Substitutions in a minibinder against Mu-like prophage protein gp16

The target was Mu-like prophage protein gp16 from Vibrionaceae.

Target sequence: MQQRTRLIQLIHVGKRELQLDDDTYRALLKRETGSDSCKAMGVEELNKVLSAMERQGFKRKKSNNPKQPKKRLSPKTQGKPDVTSKIRALWITMSKEGIIRDGSETALDAYVRRMTKSHDRKGVDHVGWCDDEQALLIIEALKLWVKRTRN

Starting binder sequence: GPGPKPLSPMERDFLIAQILFQVLRFYLNYGPELSPDQRRELRRKLRKILRDAGQEALFPTDDKLDAFIDKAFAAAGKSRWAVIDFLIEFFSQ

Structure prediction before any mutation:
Amino acid sequence: MQQRTRLIQLIHVGKRELQLDDDTYRALLKRETGSDSCKAMGVEELNKVLSAMERQGFKRKKSNNPKQPKKRLSPKTQGKPDVTSKIRALWITMSKEGIIRDGSETALDAYVRRMTKSHDRKGVDHVGWCDDEQALLIIEALKLWVKRTRN
Amino acid sequence: GPGPKPLSPMERDFLIAQILFQVLRFYLNYGPELSPDQRRELRRKLRKILRDAGQEALFPTDDKLDAFIDKAFAAAGKSRWAVIDFLIEFFSQ
């Protein structure tokens, strides 16, 4: 039970990180296992799905403890979701390593606003207000920044 | 028109991230060979990204953009890392 629940959570993380819409996600599930929902899958089938996601670049991380919900936010719900927390952690790490000069939340929000702005869209003023696609793009841009600096 | 807008390192990183997402999304959804309609849709999405970044002049024709897509898809067949390396090389001159 616990193992199956963890695998399903990882698949949902993979769906988000690979930015699969629902139709694409269901097609991947059906292609790999013959089923369009994780509800009927056992551990073997779930691992097949994860392997397919890994071939496309999803990296499994050791999650701490998926059996237990992460802390909330308000302080509880505001820690929502994994992606925003990942952005903040990466920003702090980059600051500690000297890659960026200002590790403050204010500086992160300024970076996010600048990167999400375009001709036909106003920038997002706070990292926590990014939609899932914007947050994933920010993460990838930060990783490329680290790669450029470490080069 | 004039040549493509010079990009700061931050602008280049973000452009590469946007292109990477579209390439991998289409590769995962449809596999290594796109139908004509799927290729047209990918071109449309990439042209919007390139236009917003001032890079559309790099691809004055659909044939040149298709050649770029073909190289990115060949890299995607190897790994996500291969796509990233291709995009960094392409946009770093």
């Amino acid at each position: 039970m616990q193992q199956r629940t963890r695998l399903i959570q990882l698949i949902h993380v993979g769906k988000r990180e690979l930015q699969l819409d629902d139709d694409t996600y269901r097609a991947l599930l059906k292609r790999e296992t013959g089923s369009d929902s994780c509800k009927a899958m056992g551990v073997e089938e779930l691992n097949k799905v994860l392997s397919a996601m890994e071939r496309q670049g999803f990296k499994r991380k050791k999650s701490n403890n998926p059996k237990q919900p992460k802390k909330r936010l308000s302080p509880k719900t505001q820690g929502k979701p994994d992606v925003t927390s990942k952005i903040r952690a990466l920003w702090i790490t980059m600051s500690k390593e000297g890659i960026i000069r200002d590790g403050s939340e204010t500086a992160l929000d300024a970076y996010v606003r600048r990167m999400t702005k375009s001709h036909d869209r106003k920038g997002v003023d706070h990292v926590g207000w990014c939609d899932d696609e914007q947050a994933l793009l920010i993460i990838e841009a930060l990783k490329l920044w680290v790669k450029r600096t470490r080069n | 028109g004039p040549g493509p807008k010079p990009l700061s390192p931050m602008e280049r990183d973000f452009l590469i991230a946007q292109i990477l997402f579209q390439v991998l999304r289409f590769y995962l959804n449809y596999g290594p060979e796109l139908s004509p309609d799927q290729r047209r849709e990918l071109r449309r999405k990439l042209r919007k990204i390139l236009r917003d970044a001032g890079q559309e002049a790099l691809f004055p024709t659909d044939d040149k953009l298709d050649a770029f897509i073909d190289k990115a898809f060949a890299a995607a067949g190897k790994s996500r890392w291969a796509v990233i390396d291709f995009l960094i090389e392409f946009f770093s001159q």

All structures and binding effects described here were computed, and none was measured.

1. The first round tested Q18L in helix 1 of the starting binder, which served as the initial template. The glutamine lay against target L137. Relative to the template, the substitution made the predicted interaction much weaker. No reliable pose was obtained for the variant, so contacts could not explain the loss, but a hydrophobic neighbour on the target was evidently not reason enough to remove the polar amide.

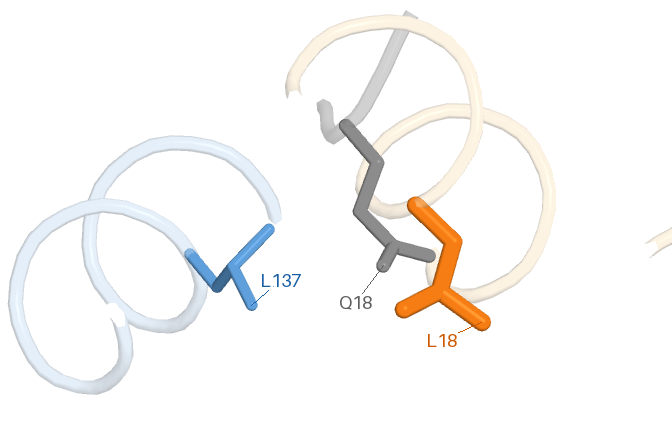
Q18L beside target L137, with the old side chain in gray, the new one in orange and target residues in blue. Here and below, any dashes link polar atoms that lie close in one sampled model; the discussion ignores those that don't recur across predictions.

2. M10W replaced a methionine near the start of helix 1 that rested on target Y111, M115 and W145. The variant was assessed against the template, and its predicted binding was judged far worse. Its position on the target was uncertain. The rigid indole may have been too bulky for a space that a flexible methionine could occupy.

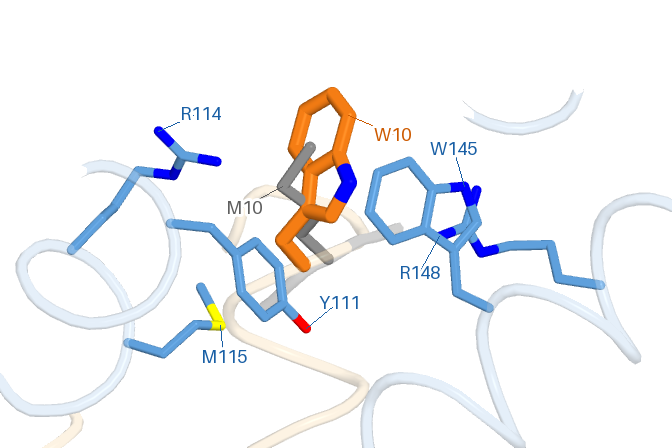
M10W with target Y111, R114, M115, W145 and R148.

3. I16Y changed a helix 1 isoleucine that sat against target L144. Modelling suggested that the binder retained about the same affinity, and the template was kept. The tyrosine only grazed L144, while binder I84 came into contact with that residue, possibly making up for the lost packing.

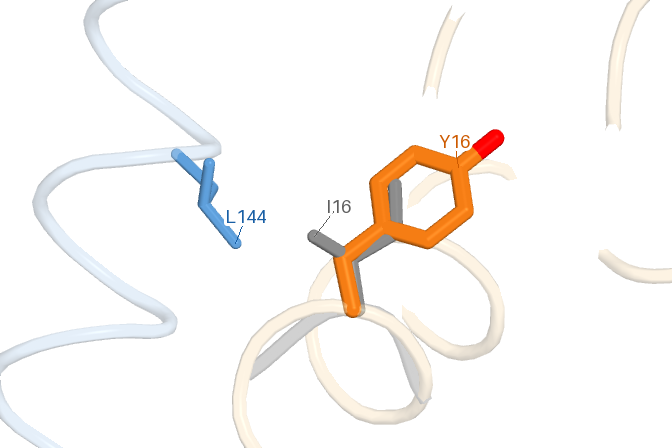
I16Y beside target L144, with the old binder superimposed on the new pose.

4. F14D put aspartate in place of the helix 1 phenylalanine that nestled against target M115, L137 and A141. Carrying this substitution, the modelled complex appeared much less stable than the template. No dependable arrangement of the two chains emerged. A short, charged side chain would be expected to leave this nonpolar patch uncovered and to be costly to bury.

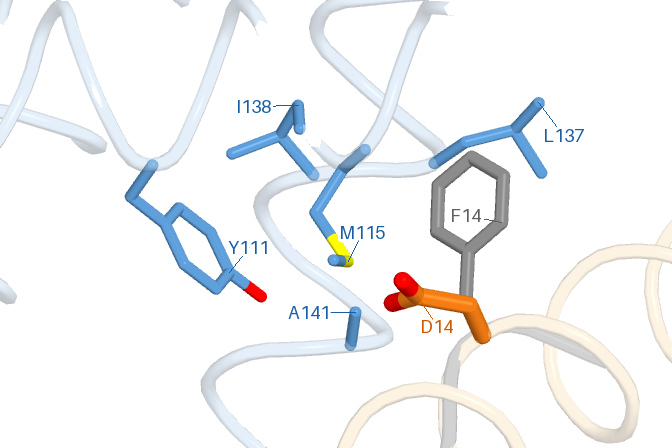
F14D superimposed on the earlier design's pose, with target Y111, M115, L137, I138 and A141.

5. F14I exchanged the same phenylalanine, on target M115, L137 and A141, for a branched aliphatic residue. Of the two designs, the better predicted binder was the template, by a wide margin. This variant could not be placed with confidence either. Hydrophobicity alone seemed insufficient, suggesting that the reach or flat face of the ring mattered.

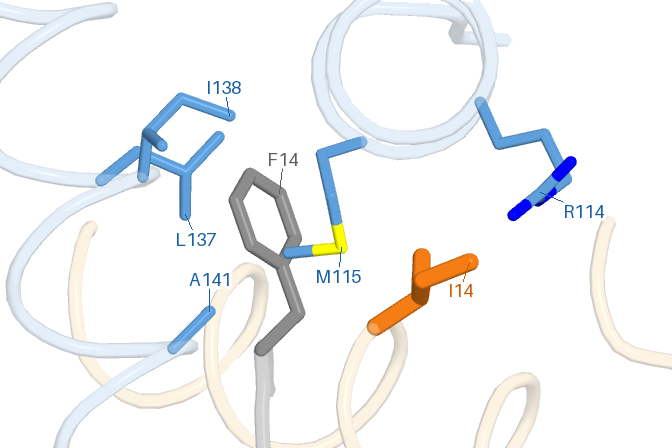
F14I with target R114, M115, L137, I138 and A141.

6. M10P replaced the methionine that touched target Y111, M115 and W145. For the binder in complex with the target, this was predicted to be a strongly affinity-enhancing change, and the variant became the template. Proline kept the contact with W145, and binder L20 gained one with target E140. Proline is well tolerated in the first turn of a helix, and its compact ring may have let helix 1 settle more closely, a reading consistent with the poor result for tryptophan.

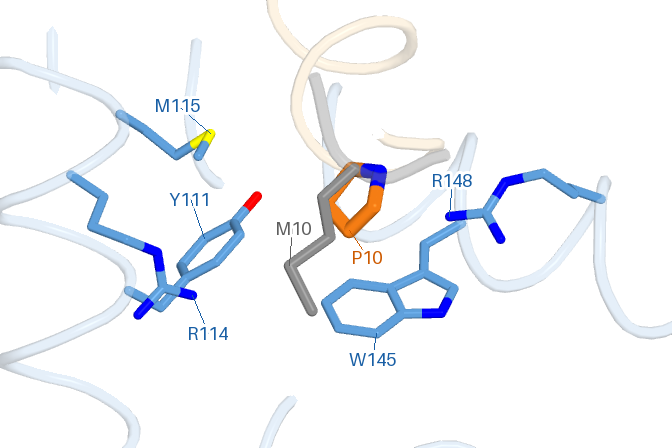
M10P with target Y111, R114, M115, W145 and R148.

7. R80I altered a helix 4 arginine that leaned on target Q56 and formed a salt bridge with target E140. Relative to the template, it made the computed interaction much weaker. No trustworthy pose was found. Isoleucine has neither the length nor the charge to pair with E140, so loss of that bridge was a plausible cause.

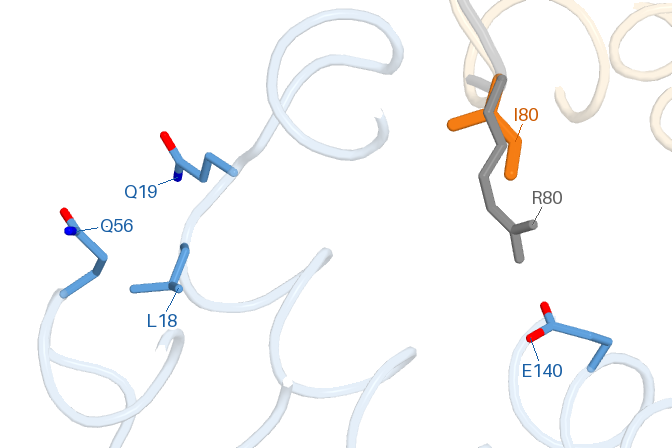
R80I with target L18, Q19, Q56 and E140.

8. F21V and N29K were made together in helix 1. The phenylalanine had covered target L136, L137 and E140, whereas the asparagine had only brushed target D23, T24 and A27. The variant was compared with the template, and its predicted binding was judged better, so both substitutions were carried forward. Valine held on to L136 and L137, and lysine lightly touched target D23, A27 and R31. Binder L20 lost its contact with E140, but binder A17 reached target A141, and binder R80 formed hydrogen bonds to the backbone of target R55 and Q56. A smaller residue at position 21 may have let the binder reseat, and lysine may have suited the acidic D23, but neither substitution was tested alone.

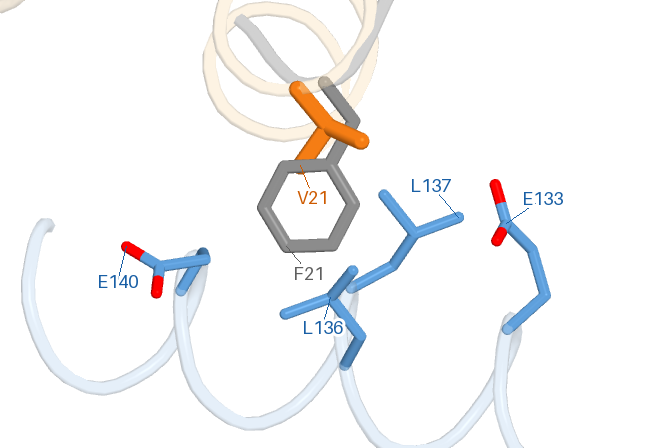
F21V with target E133, L136, L137 and E140.

9. Q22S shortened a helix 1 glutamine that made only glancing contact with target E133. Modelling suggested that affinity was essentially unchanged, and the substitution was not adopted. Serine had no persistent partner on the target, which implied that the original contact had contributed little.

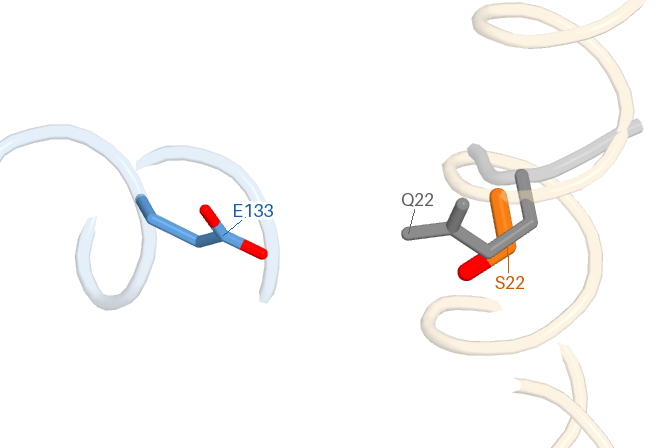
Q22S beside target E133.

10. R80K exchanged one basic residue for another in helix 4. The arginine bonded to the backbone of target R55 and Q56, lay against Q56 and G57, and paired with E140 close to the positive K143. With lysine, the modelled complex appeared about as stable as the template, which was retained. Only the hydrogen bond to Q56 was lost at this position, and binder K48 gained a salt bridge with target D120. Set beside R80I, this suggested that a long, positive side chain mattered more than the guanidinium group itself.

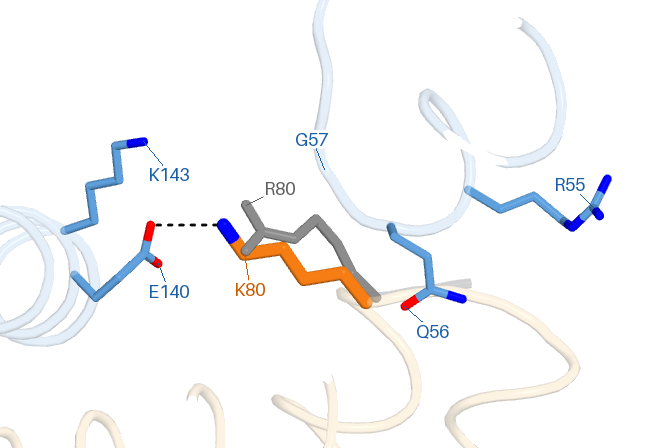
R80K with target R55, Q56, G57, E140 and K143.

11. F14I was tested again, now on the template carrying M10P, F21V and N29K, where the phenylalanine still met target M115, L137 and A141. Of the two, the template was predicted to bind far better. This time a pose was available, in which isoleucine touched M115 and L137 but fell short of A141. Binder R80 also lost its hydrogen bond to target Q56, and binder R12 no longer lay near target R148. Incomplete filling of the nonpolar patch was the likely fault, in keeping with both earlier replacements of F14.

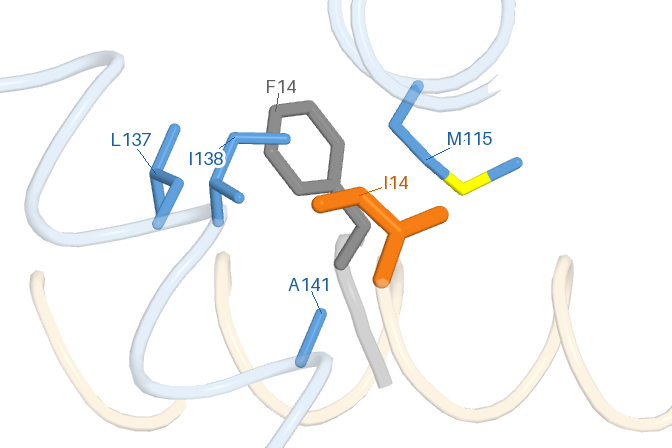
F14I with target M115, L137, I138 and A141.

12. W81E replaced a helix 4 tryptophan that had no lasting contact with the target. The change was predicted to enhance affinity, and the variant became the template. Glutamate just reached target K59, binder K48 formed a salt bridge with target D120, and binder R80 gave up its hydrogen bond to target Q56. An acidic group near a lysine may have been more useful than an unengaged aromatic ring, although so light a contact explained the gain only in part.

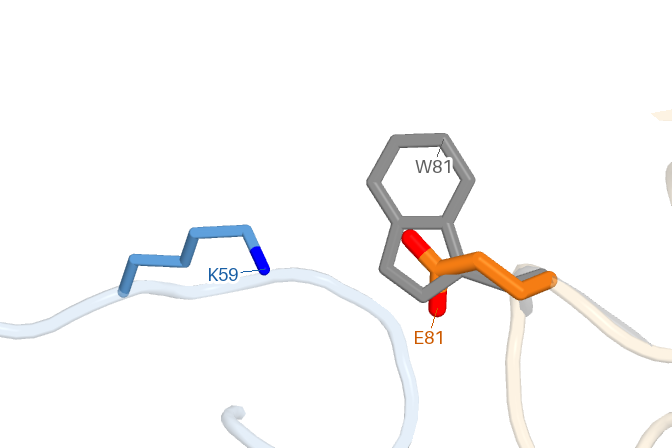
W81E beside target K59.

13. L24Q introduced an amide in helix 1, where leucine had only skimmed target Q56. Relative to the template, it made the predicted interaction weaker. This was despite new hydrogen bonds from the glutamine to both the backbone and the side chain of Q56, and new packing there by binder Y27. Meanwhile, binder K29 lost contact with target D23 and A27. The hydrogen bonds may not have repaid the cost of stripping water from a polar group, or the leucine may have supported the binder's own fold.

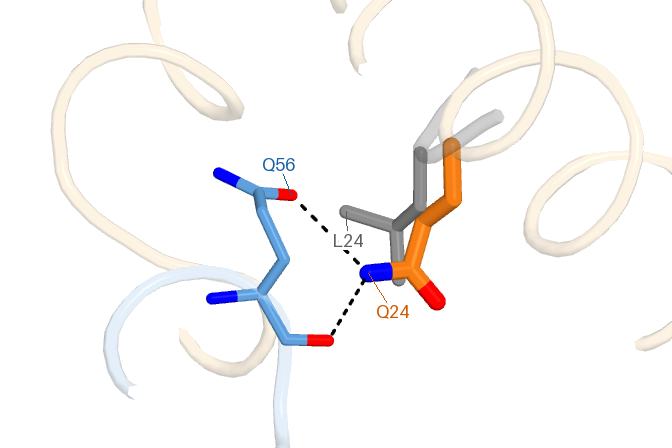
L24Q beside target Q56.

14. L24T replaced the same leucine, at the edge of target Q56, with threonine. When the variant was weighed against the template, its computed binding was judged worse. Threonine made a similarly faint contact with Q56, while binder K29 gained a backbone hydrogen bond to target R31 and left target A27. With both polar replacements disfavoured, the nonpolar bulk of leucine appeared to matter more than its slight target contact implied.

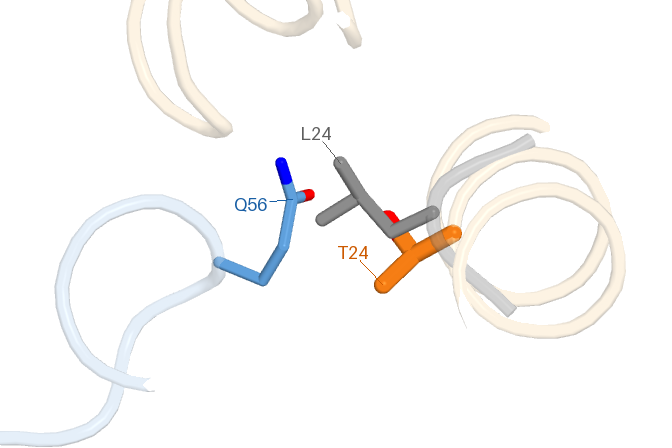
L24T beside target Q56.

15. R80K and I88L were combined in helix 4. The arginine engaged target R55, Q56, G57 and E140, and the isoleucine rested on target L144 and K147. Carrying both substitutions, the modelled complex appeared less stable than the template. Each new residue kept its predecessor's partners, binder L28 gained contact with target L28, and binder K29 lost target A27, none of which clearly explained the decline. The earlier neutrality of R80K cast suspicion on I88L, but the template had since changed and I88L was not tested alone.

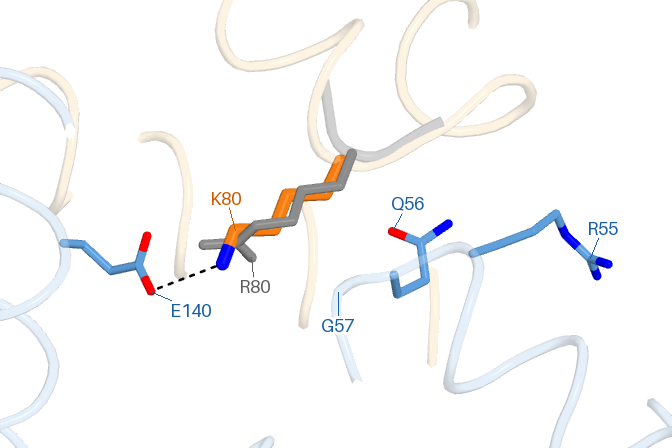
R80K with target R55, Q56, G57 and E140.

16. P10E replaced the helix 1 proline, which in this template lay only loosely against target Y111, M115 and R148. The change was predicted to be roughly affinity-neutral, and proline was kept. Glutamate lay along target W145 and formed a salt bridge with R148, which may have offset the loss of proline's rigidity. Both residues suit the start of a helix, and neither brings the hydrophobic bulk of methionine or tryptophan.

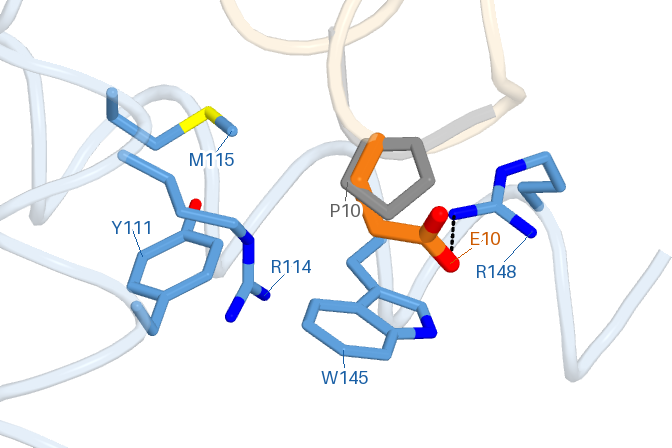
P10E with target Y111, R114, M115, W145 and R148.

17. R25A and L28M were made together in helix 1. The arginine had formed a salt bridge with target E133, and the leucine had pressed against target Q56 while its backbone bonded to target R31. Of the two designs, the better predicted binder was the template. Alanine made no stable contact, whereas methionine kept the leucine's partners and added target L20. Binder K29 also withdrew from target D23 and A27. Loss of the salt bridge may have outweighed the added packing, although the two effects could not be separated.

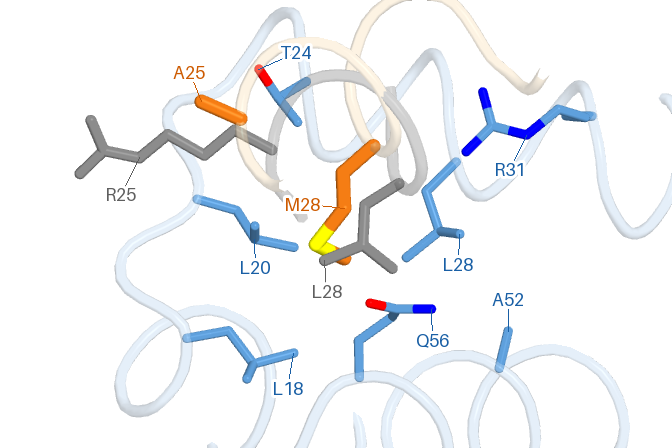
L28M and R25A with target L18, L20, T24, L28, R31, A52 and Q56.

The best design in the series was the template established in round 12. It carried M10P, F21V, N29K and W81E, had a confidently modelled interface, and was predicted to bind far better than the starting binder.

Final binder sequence: GPGPKPLSPPERDFLIAQILVQVLRFYLKYGPELSPDQRRELRRKLRKILRDAGQEALFPTDDKLDAFIDKAFAAAGKSREAVIDFLIEFFSQ

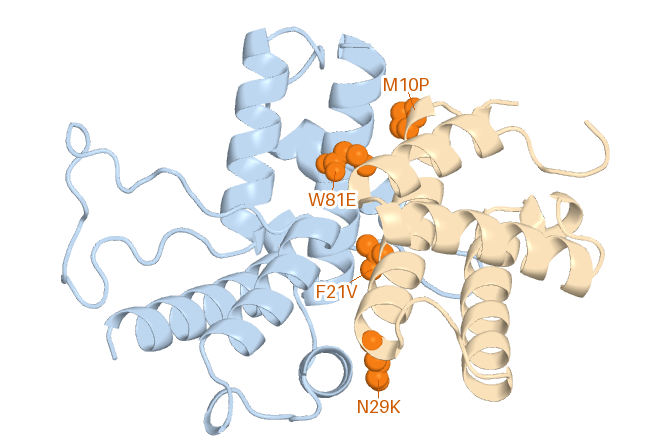
The whole final complex, with the target in pale blue, the binder in pale orange and the side chains that differ from the start as orange spheres.

Taken together, the predictions favoured a binder that laid helix 1 across the nonpolar surface formed by target M115, L136, L137, A141 and L144. Binder F14 was central, and the full aromatic ring was strongly preferred there, as was glutamine over leucine at position 18. Binder I16, A17 and V21 completed this face, with valine favoured in combination with K29. Position 10 was best served by proline or glutamate, and position 24 by leucine. In helix 4, isoleucine remained the safer choice at position 88, against target L144 and K147.

Around this core, the predictions favoured complementary charges. Position 80 called for a long, basic side chain able to reach target E140, and glutamate was preferred to tryptophan at position 81, near target K59. The final model also paired binder D13, R25, K48 and D85 with target R148, E133, D120 and K147, respectively, although none of these bridges was tested in isolation.

The changes to avoid, on these predictions, were smaller or charged residues at position 14, a bulky aromatic at 10, polar residues at 24 and a short hydrophobic residue at 80, along with the pairs R25A with L28M and R80K with I88L. Tyrosine at 16 and serine at 22 were tolerated without benefit. An added hydrogen bond or salt bridge did not by itself improve predicted binding, and had to be weighed against what the displaced residue had supplied.